# Fitting a minibinder to a truncated hemoglobin

The chemical problem was a surface of mixed character. On the helices of this group 1 truncated hemoglobin from Pseudomonadota, nonpolar side chains lay among amides and charges. A binder had to cover the nonpolar patches while compensating polar groups for any water it displaced.

The target sequence: MNRFHRGLALGLFALGAAALLPARAEPAAPAPTLYQQLGGAPAIAKVIDDFVGIVAADSRINFQFAKTDIPRLKQLLREQFGQALGGPERYSGRDMKSSHAGLGITNAQFNALAENLYEALNRNGVPYRVQNVILAKLAPLQPDVVER

The starting design, a 94-residue minibinder that faced those helices with its strands: MRLELLKGKSKKGKLKLMIFAKNEEEKERMVKLLKEVLEEFGESDIVKKVSDPEPLENGGYFGNIDIEVPEEELKEFIEELKEFIKKRGVEIEV

All structures and changes in binding were computed, and none was measured. Each mutant was compared with its parent, the best design up to that point.

## The middle of the sheet

The model said that R2K with F62W greatly weakened the interface. Arg2, on the binder's first strand, had rested against target Gln142, and Phe62, on the fifth, against target Leu135 and Ala136. The mutant could not be placed reliably, so its contacts offered no explanation.

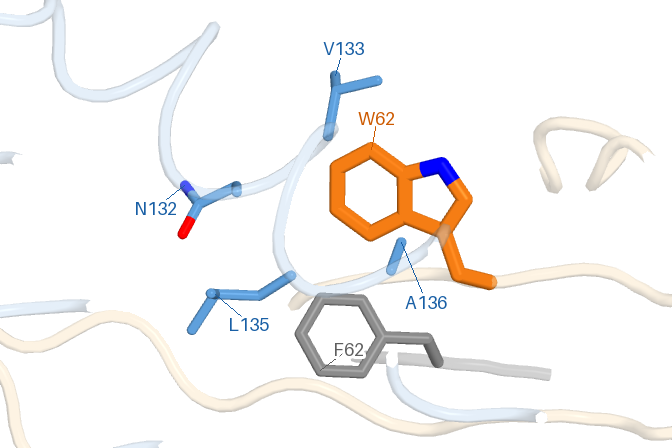
F62W beside target Asn132, Val133, Leu135 and Ala136, with the old side chain gray, the new one orange and target residues blue. Here and below, any dashes link polar atoms that lie close in one sampled model; the text follows the consensus of the predictions, so the two can differ.

Next came the binder carrying K16I and F62H, which was predicted to fall far short of the parent. Lys16, on the second strand, had touched target Tyr118 and Leu135 and hydrogen-bonded to target Asn132. Isoleucine's side chain could not make that bond, and histidine was more polar than phenylalanine, but with no trustworthy pose, blame remained unassigned.

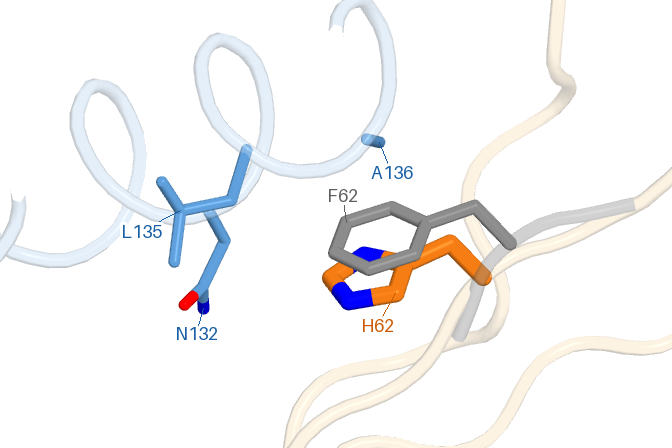
F62H beside target Asn132, Leu135 and Ala136.

The N64A variant was built from the same parent and was computed to be much the stronger binder. On the fifth strand, Asn64 had hydrogen-bonded to target Tyr128 and Asn132, whereas alanine made a backbone hydrogen bond with Tyr128. The binder shifted, bringing its Leu6 against target Leu135, and its Met18 and Phe20 against target Ala136. Perhaps the smaller side chain let the sheet settle while burying less polar surface. N64A was carried forward.

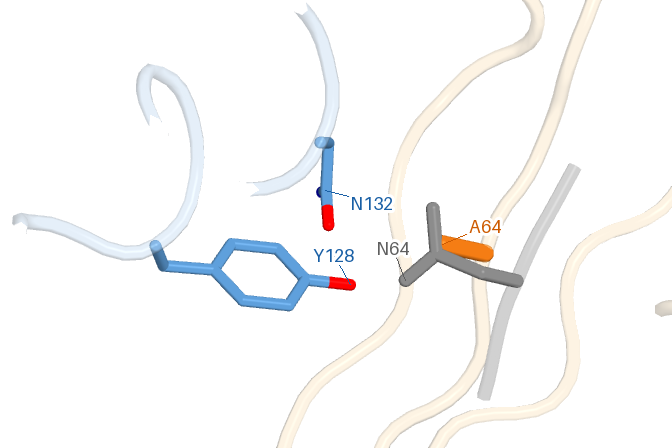
N64A beside target Tyr128 and Asn132.

## The third strand

Predicted binding after K49Y improved. The binder's lysine had lain against target Tyr128, and tyrosine reached both Tyr128 and Arg129. The pose moved again, adding a contact between binder Lys48 and target Tyr128 and undoing the new Leu6 and Met18 contacts. Either the ring or the removal of a positive charge near Arg129 could have helped. This mutant became the parent.

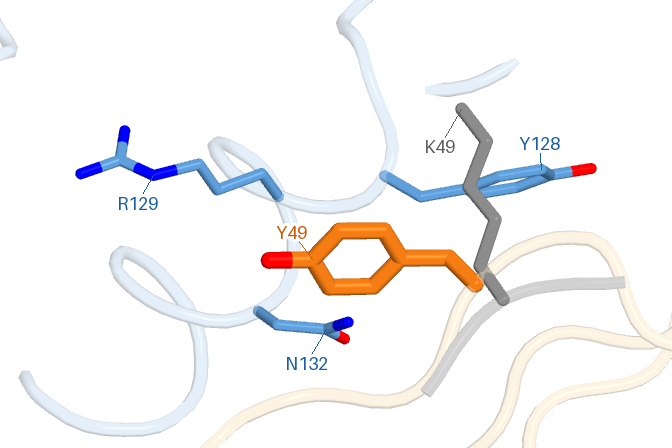
K49Y beside target Tyr128, Arg129 and Asn132.

## The first two strands and their loop

Honestly, the L6R and E68D mutant looked like a step backward in the prediction. Binder Leu6 had covered target Ala114, Glu115 and Tyr118; arginine retained only Tyr118 and added a hydrogen bond to target Asn111. On the fifth strand, Glu68 had hydrogen-bonded to target Tyr128, but the shorter aspartate found no lasting partner. Either loss might have mattered.

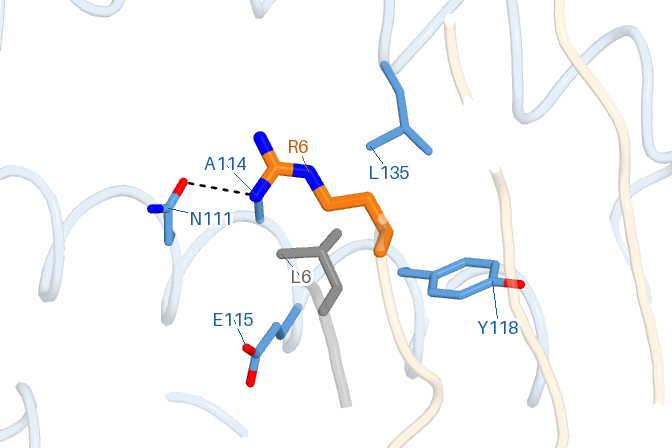
L6R beside target Asn111, Ala114, Glu115, Tyr118 and Leu135.

According to the model, K14T with F62Y left the interface about as strong as before. On the second strand, threonine only grazed target Asn122, where lysine had rested. Binder Tyr62 preserved the ring's contacts with target Asn132, Leu135 and Ala136 and added a hydrogen bond to Asn132. With no net gain, the parent stayed.

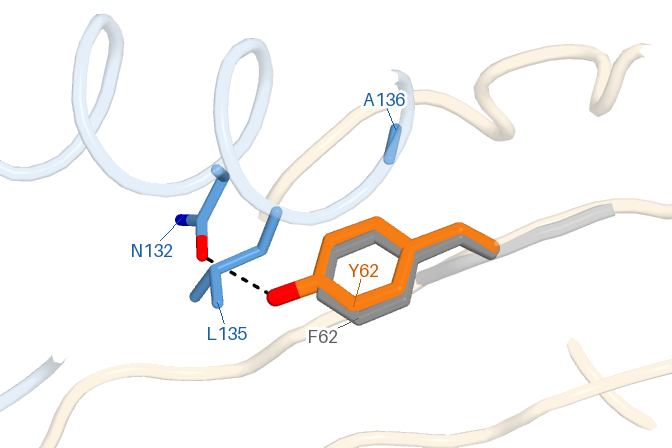
F62Y beside target Asn132, Leu135 and Ala136, with the old binder laid onto the new pose.

The binder carrying K14L matched the parent in modelled binding. Leucine leaned on target Asn122 as lysine had, suggesting that this contact did not require a charge.

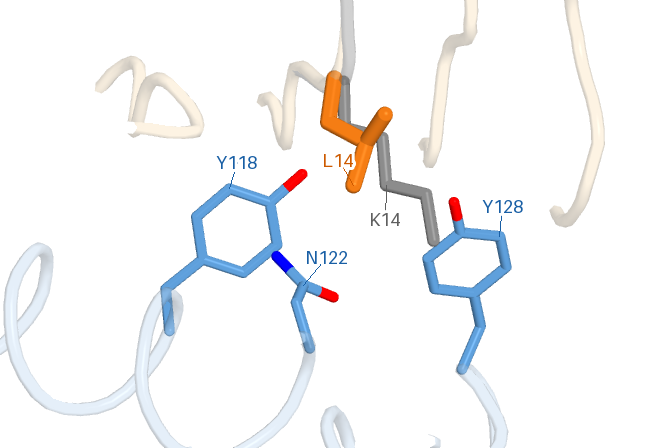
K14L beside target Tyr118, Asn122 and Tyr128, with the parent overlaid on the new pose.

The variant with K7N and G8K was predicted to be a weaker binder than its parent. Binder position 7 lost its backbone hydrogen bond to target Glu115. In the adjoining loop, the new Lys8 hydrogen-bonded to target Asn116 but sat near target Arg60, while binder Lys9 lost its salt bridge to target Asp58. Charge repulsion or the loss of glycine's flexibility may have contributed.

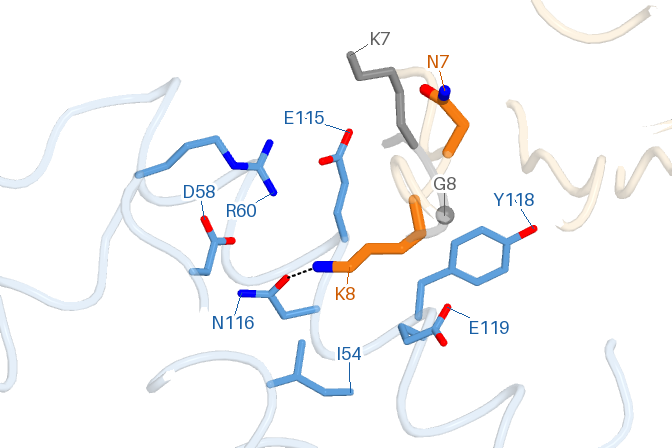
G8K and K7N near target Asp58, Arg60, Glu115, Asn116, Tyr118 and Glu119.

## Around target Tyr128 and Asn132

Computed binding after L5R and D66Y deteriorated sharply. Leu5, on the first strand, had hardly met the target, and arginine made no steady contact. On the fifth strand, Tyr66 still touched target Tyr128 and hydrogen-bonded to target Asn132, as aspartate had. Yet the first strand lost contacts with target Glu115 and Gln142. The bulky ring may have disturbed the fit, though the two changes were not separated.

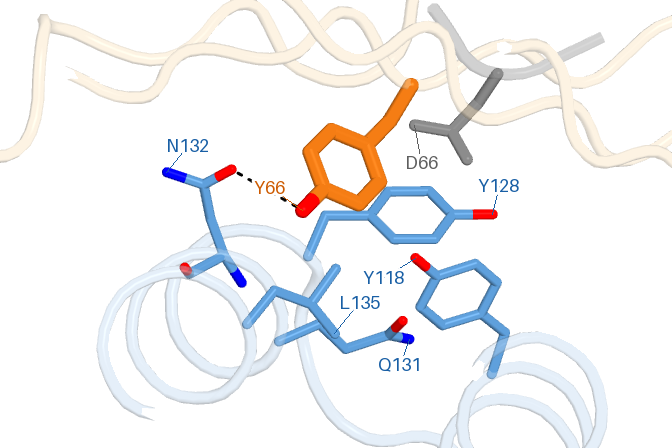
D66Y beside target Tyr118, Tyr128, Gln131, Asn132 and Leu135.

Frankly, the Y49E and N58D mutant looked like a wash in the model. Binder Glu49 stayed against target Tyr128 but let go of Arg129. In a binder loop, the new Asp58 left target Pro140 and merely brushed target Val145 and Arg148. Neither lost contact seemed essential, although new contacts from binder Arg2 to target Asn107 might have compensated.

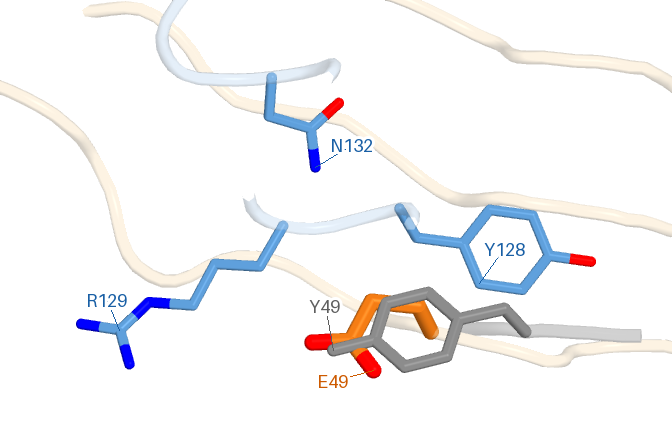
Y49E beside target Tyr128, Arg129 and Asn132.

The model said that K16M left binding essentially intact. Methionine gave up lysine's hydrogen bonds to target Gln131 and Asn132, but remained against target Tyr118 and Leu135 and, in a shifted pose, made a backbone hydrogen bond with Tyr118. A long, flexible side chain apparently sufficed.

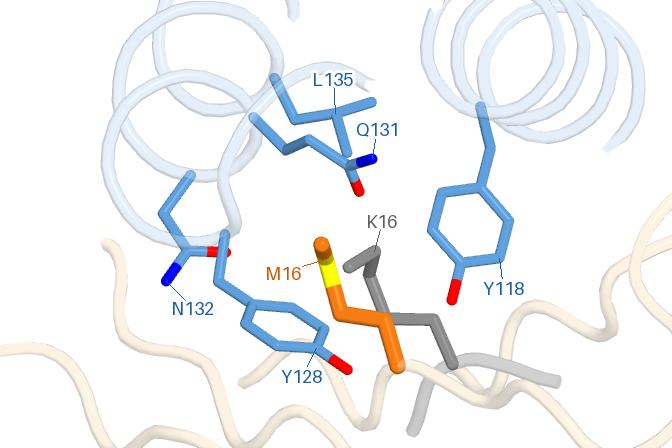
K16M beside target Tyr118, Tyr128, Gln131, Asn132 and Leu135.

Then came the binder carrying Y49N, which equalled the parent in predicted binding. Asparagine touched target Tyr128 without reaching Arg129, so an aromatic ring appeared dispensable here.

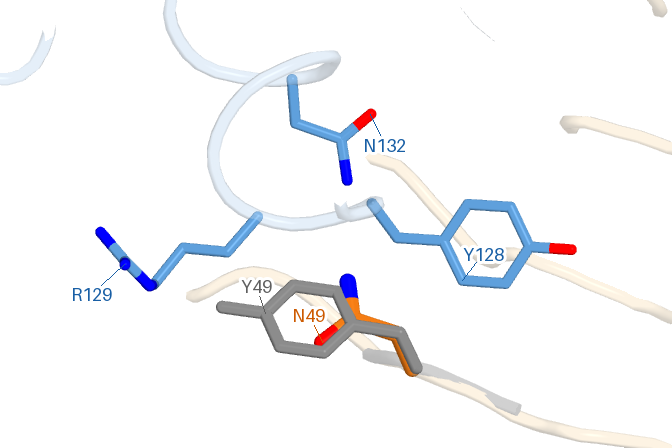
Y49N beside target Tyr128, Arg129 and Asn132.

The D66N variant, built from the same parent, was computed to be the weaker binder. Asparagine still lay against target Tyr128, but the hydrogen bond to target Asn132 disappeared, and binder Glu68 lost its close fit against Tyr128. Since the size hardly changed, the carboxylate itself probably mattered, perhaps as the better hydrogen-bond acceptor.

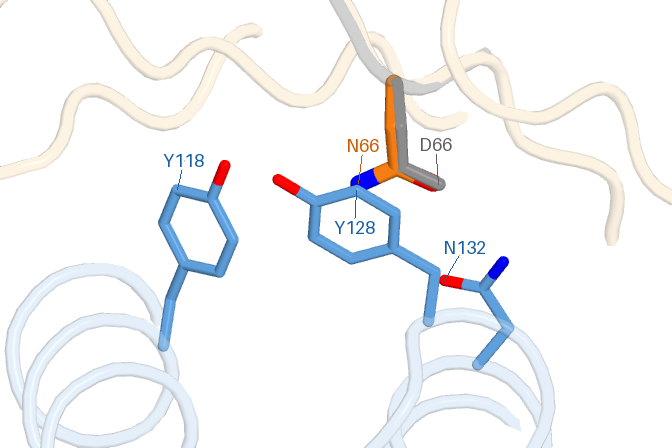
D66N beside target Tyr118, Tyr128 and Asn132, with the parent overlaid on the new pose.

Predicted binding after Y49E alone remained comparable. Glutamate contacted target Tyr128 and Arg129, as tyrosine did. Tyrosine, asparagine and glutamate had now fared alike, suggesting that the earlier gain came mainly from removing lysine's positive charge near that arginine. The parent kept Tyr49.

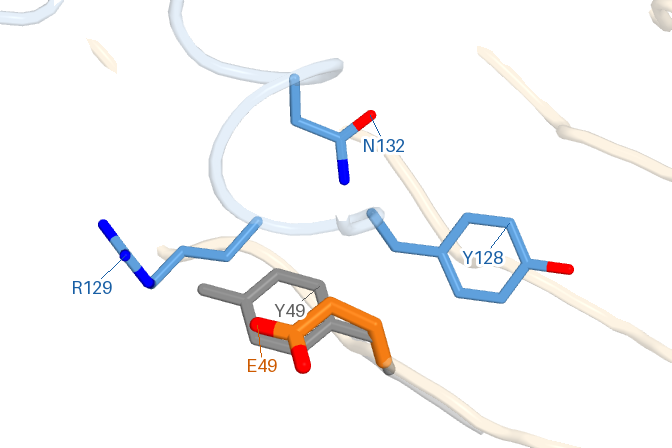
Y49E beside target Tyr128, Arg129 and Asn132, with the parent overlaid on the new pose.

## Across the face of the sheet

Honestly, the E4L and E54M mutant looked like an improvement in the prediction. On the first strand, Glu4 had only skimmed target Asn111 and Gln142, whereas leucine settled against Asn111. On the fourth strand, position 54 traded target Ala136 for Asn132 and Val133. Binder Phe20 also gained target Phe110, although binder Lys9 lost its salt bridge. Nonpolar side chains were plausibly cheaper to bury than glutamates, but neither change was tested alone. Both were carried forward.

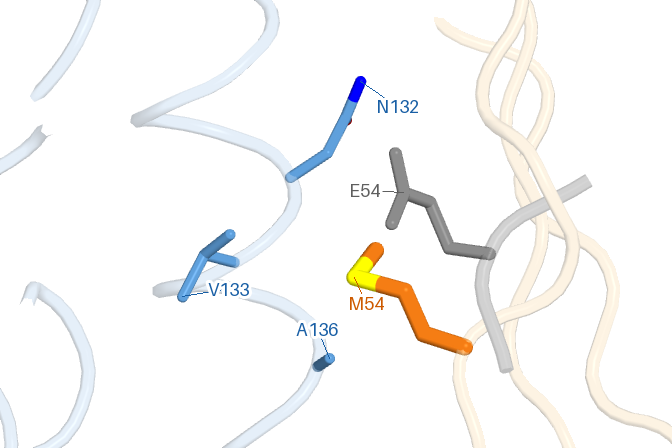
E54M beside target Asn132, Val133 and Ala136.

In the model, K7E neither strengthened nor weakened the interface. Lysine and glutamate alike scarcely reached target Tyr118 from the first strand, which probably explained the indifference to a reversed charge.

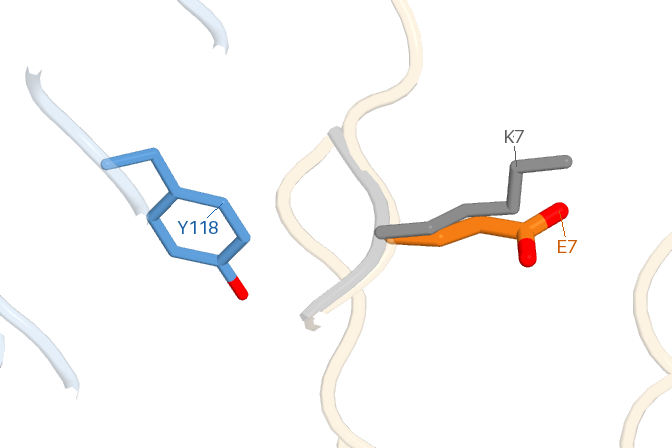
K7E near target Tyr118.

The binder carrying L15A was expected to bind about as well as the parent. On the second strand, leucine had made only glancing contact with target Tyr118. Alanine showed a backbone hydrogen bond to that residue, with no evident benefit.

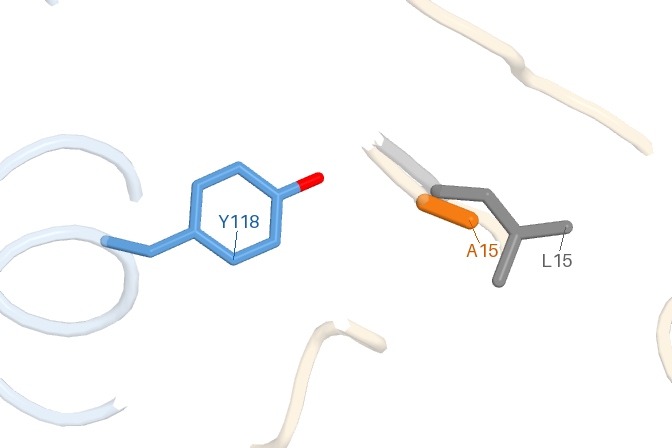
L15A near target Tyr118.

The variant with M54H and D66W was predicted to be a far weaker binder than its parent. Binder His54 met target Ala136, abandoning methionine's contacts with target Asn132 and Val133. Binder Trp66 pressed against target Tyr128 and Asn132 without aspartate's hydrogen bond, and binder Phe20 lost target Phe110. This fitted a preference for aspartate at 66, though the histidine may have shared the cost.

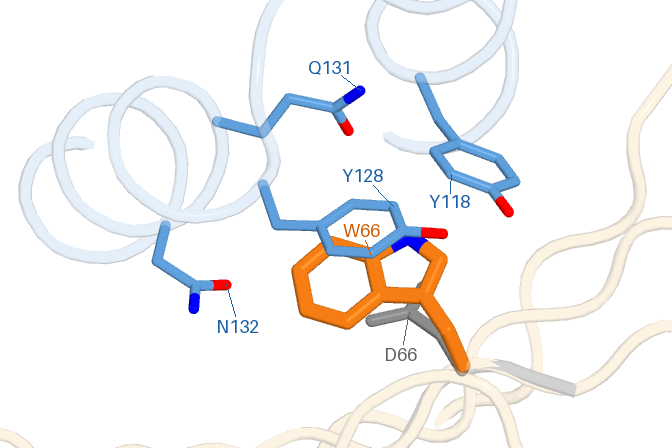
D66W beside target Tyr118, Tyr128, Gln131 and Asn132, with the parent overlaid on the new pose.

## The whole interface

The best design carried E4L, K49Y, E54M and N64A. It was predicted to bind far better than the start, and its interface was modelled with confidence.

Its sequence: MRLLLLKGKSKKGKLKLMIFAKNEEEKERMVKLLKEVLEEFGESDIVKYVSDPMPLENGGYFGAIDIEVPEEELKEFIEELKEFIKKRGVEIEV

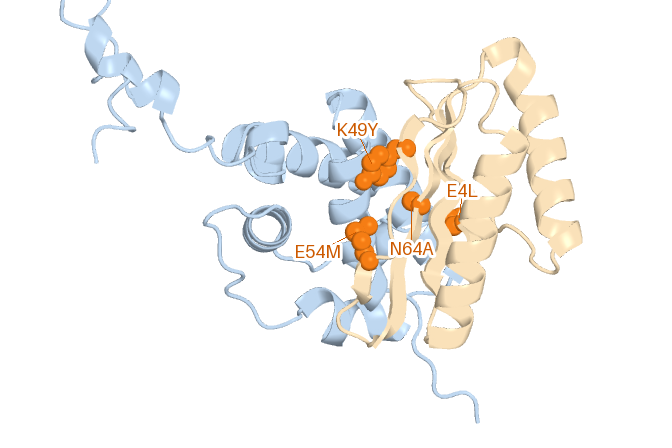
The whole final complex, with the target pale blue, the binder pale orange and side chains that differ from the start as orange spheres.

So what did this target want? The predictions favored a sheet with a largely nonpolar face. Binder Leu6 lay against target Ala114 and Tyr118, binder Met18 against target Leu135, binder Phe20 against target Phe110 and Ala139, and binder Phe62 against target Asn132 and Ala136. Leucine at binder position 4 and methionine at 54 extended that face and were favored as a pair.

Around target Tyr128 and Asn132, the predictions favored a small alanine at binder position 64 and a hydrogen-bonding aspartate at 66. Binder position 49 accepted tyrosine, asparagine or glutamate, and 16 accepted lysine or methionine.

The clearest things to avoid in the binder were asparagine at 64 or 66 and lysine at 49, near target Arg129. On the less certain evidence of paired changes, the predictions also disfavored large rings at 66, tryptophan or histidine at 62, arginine at 6, and lysine at 8, near target Arg60.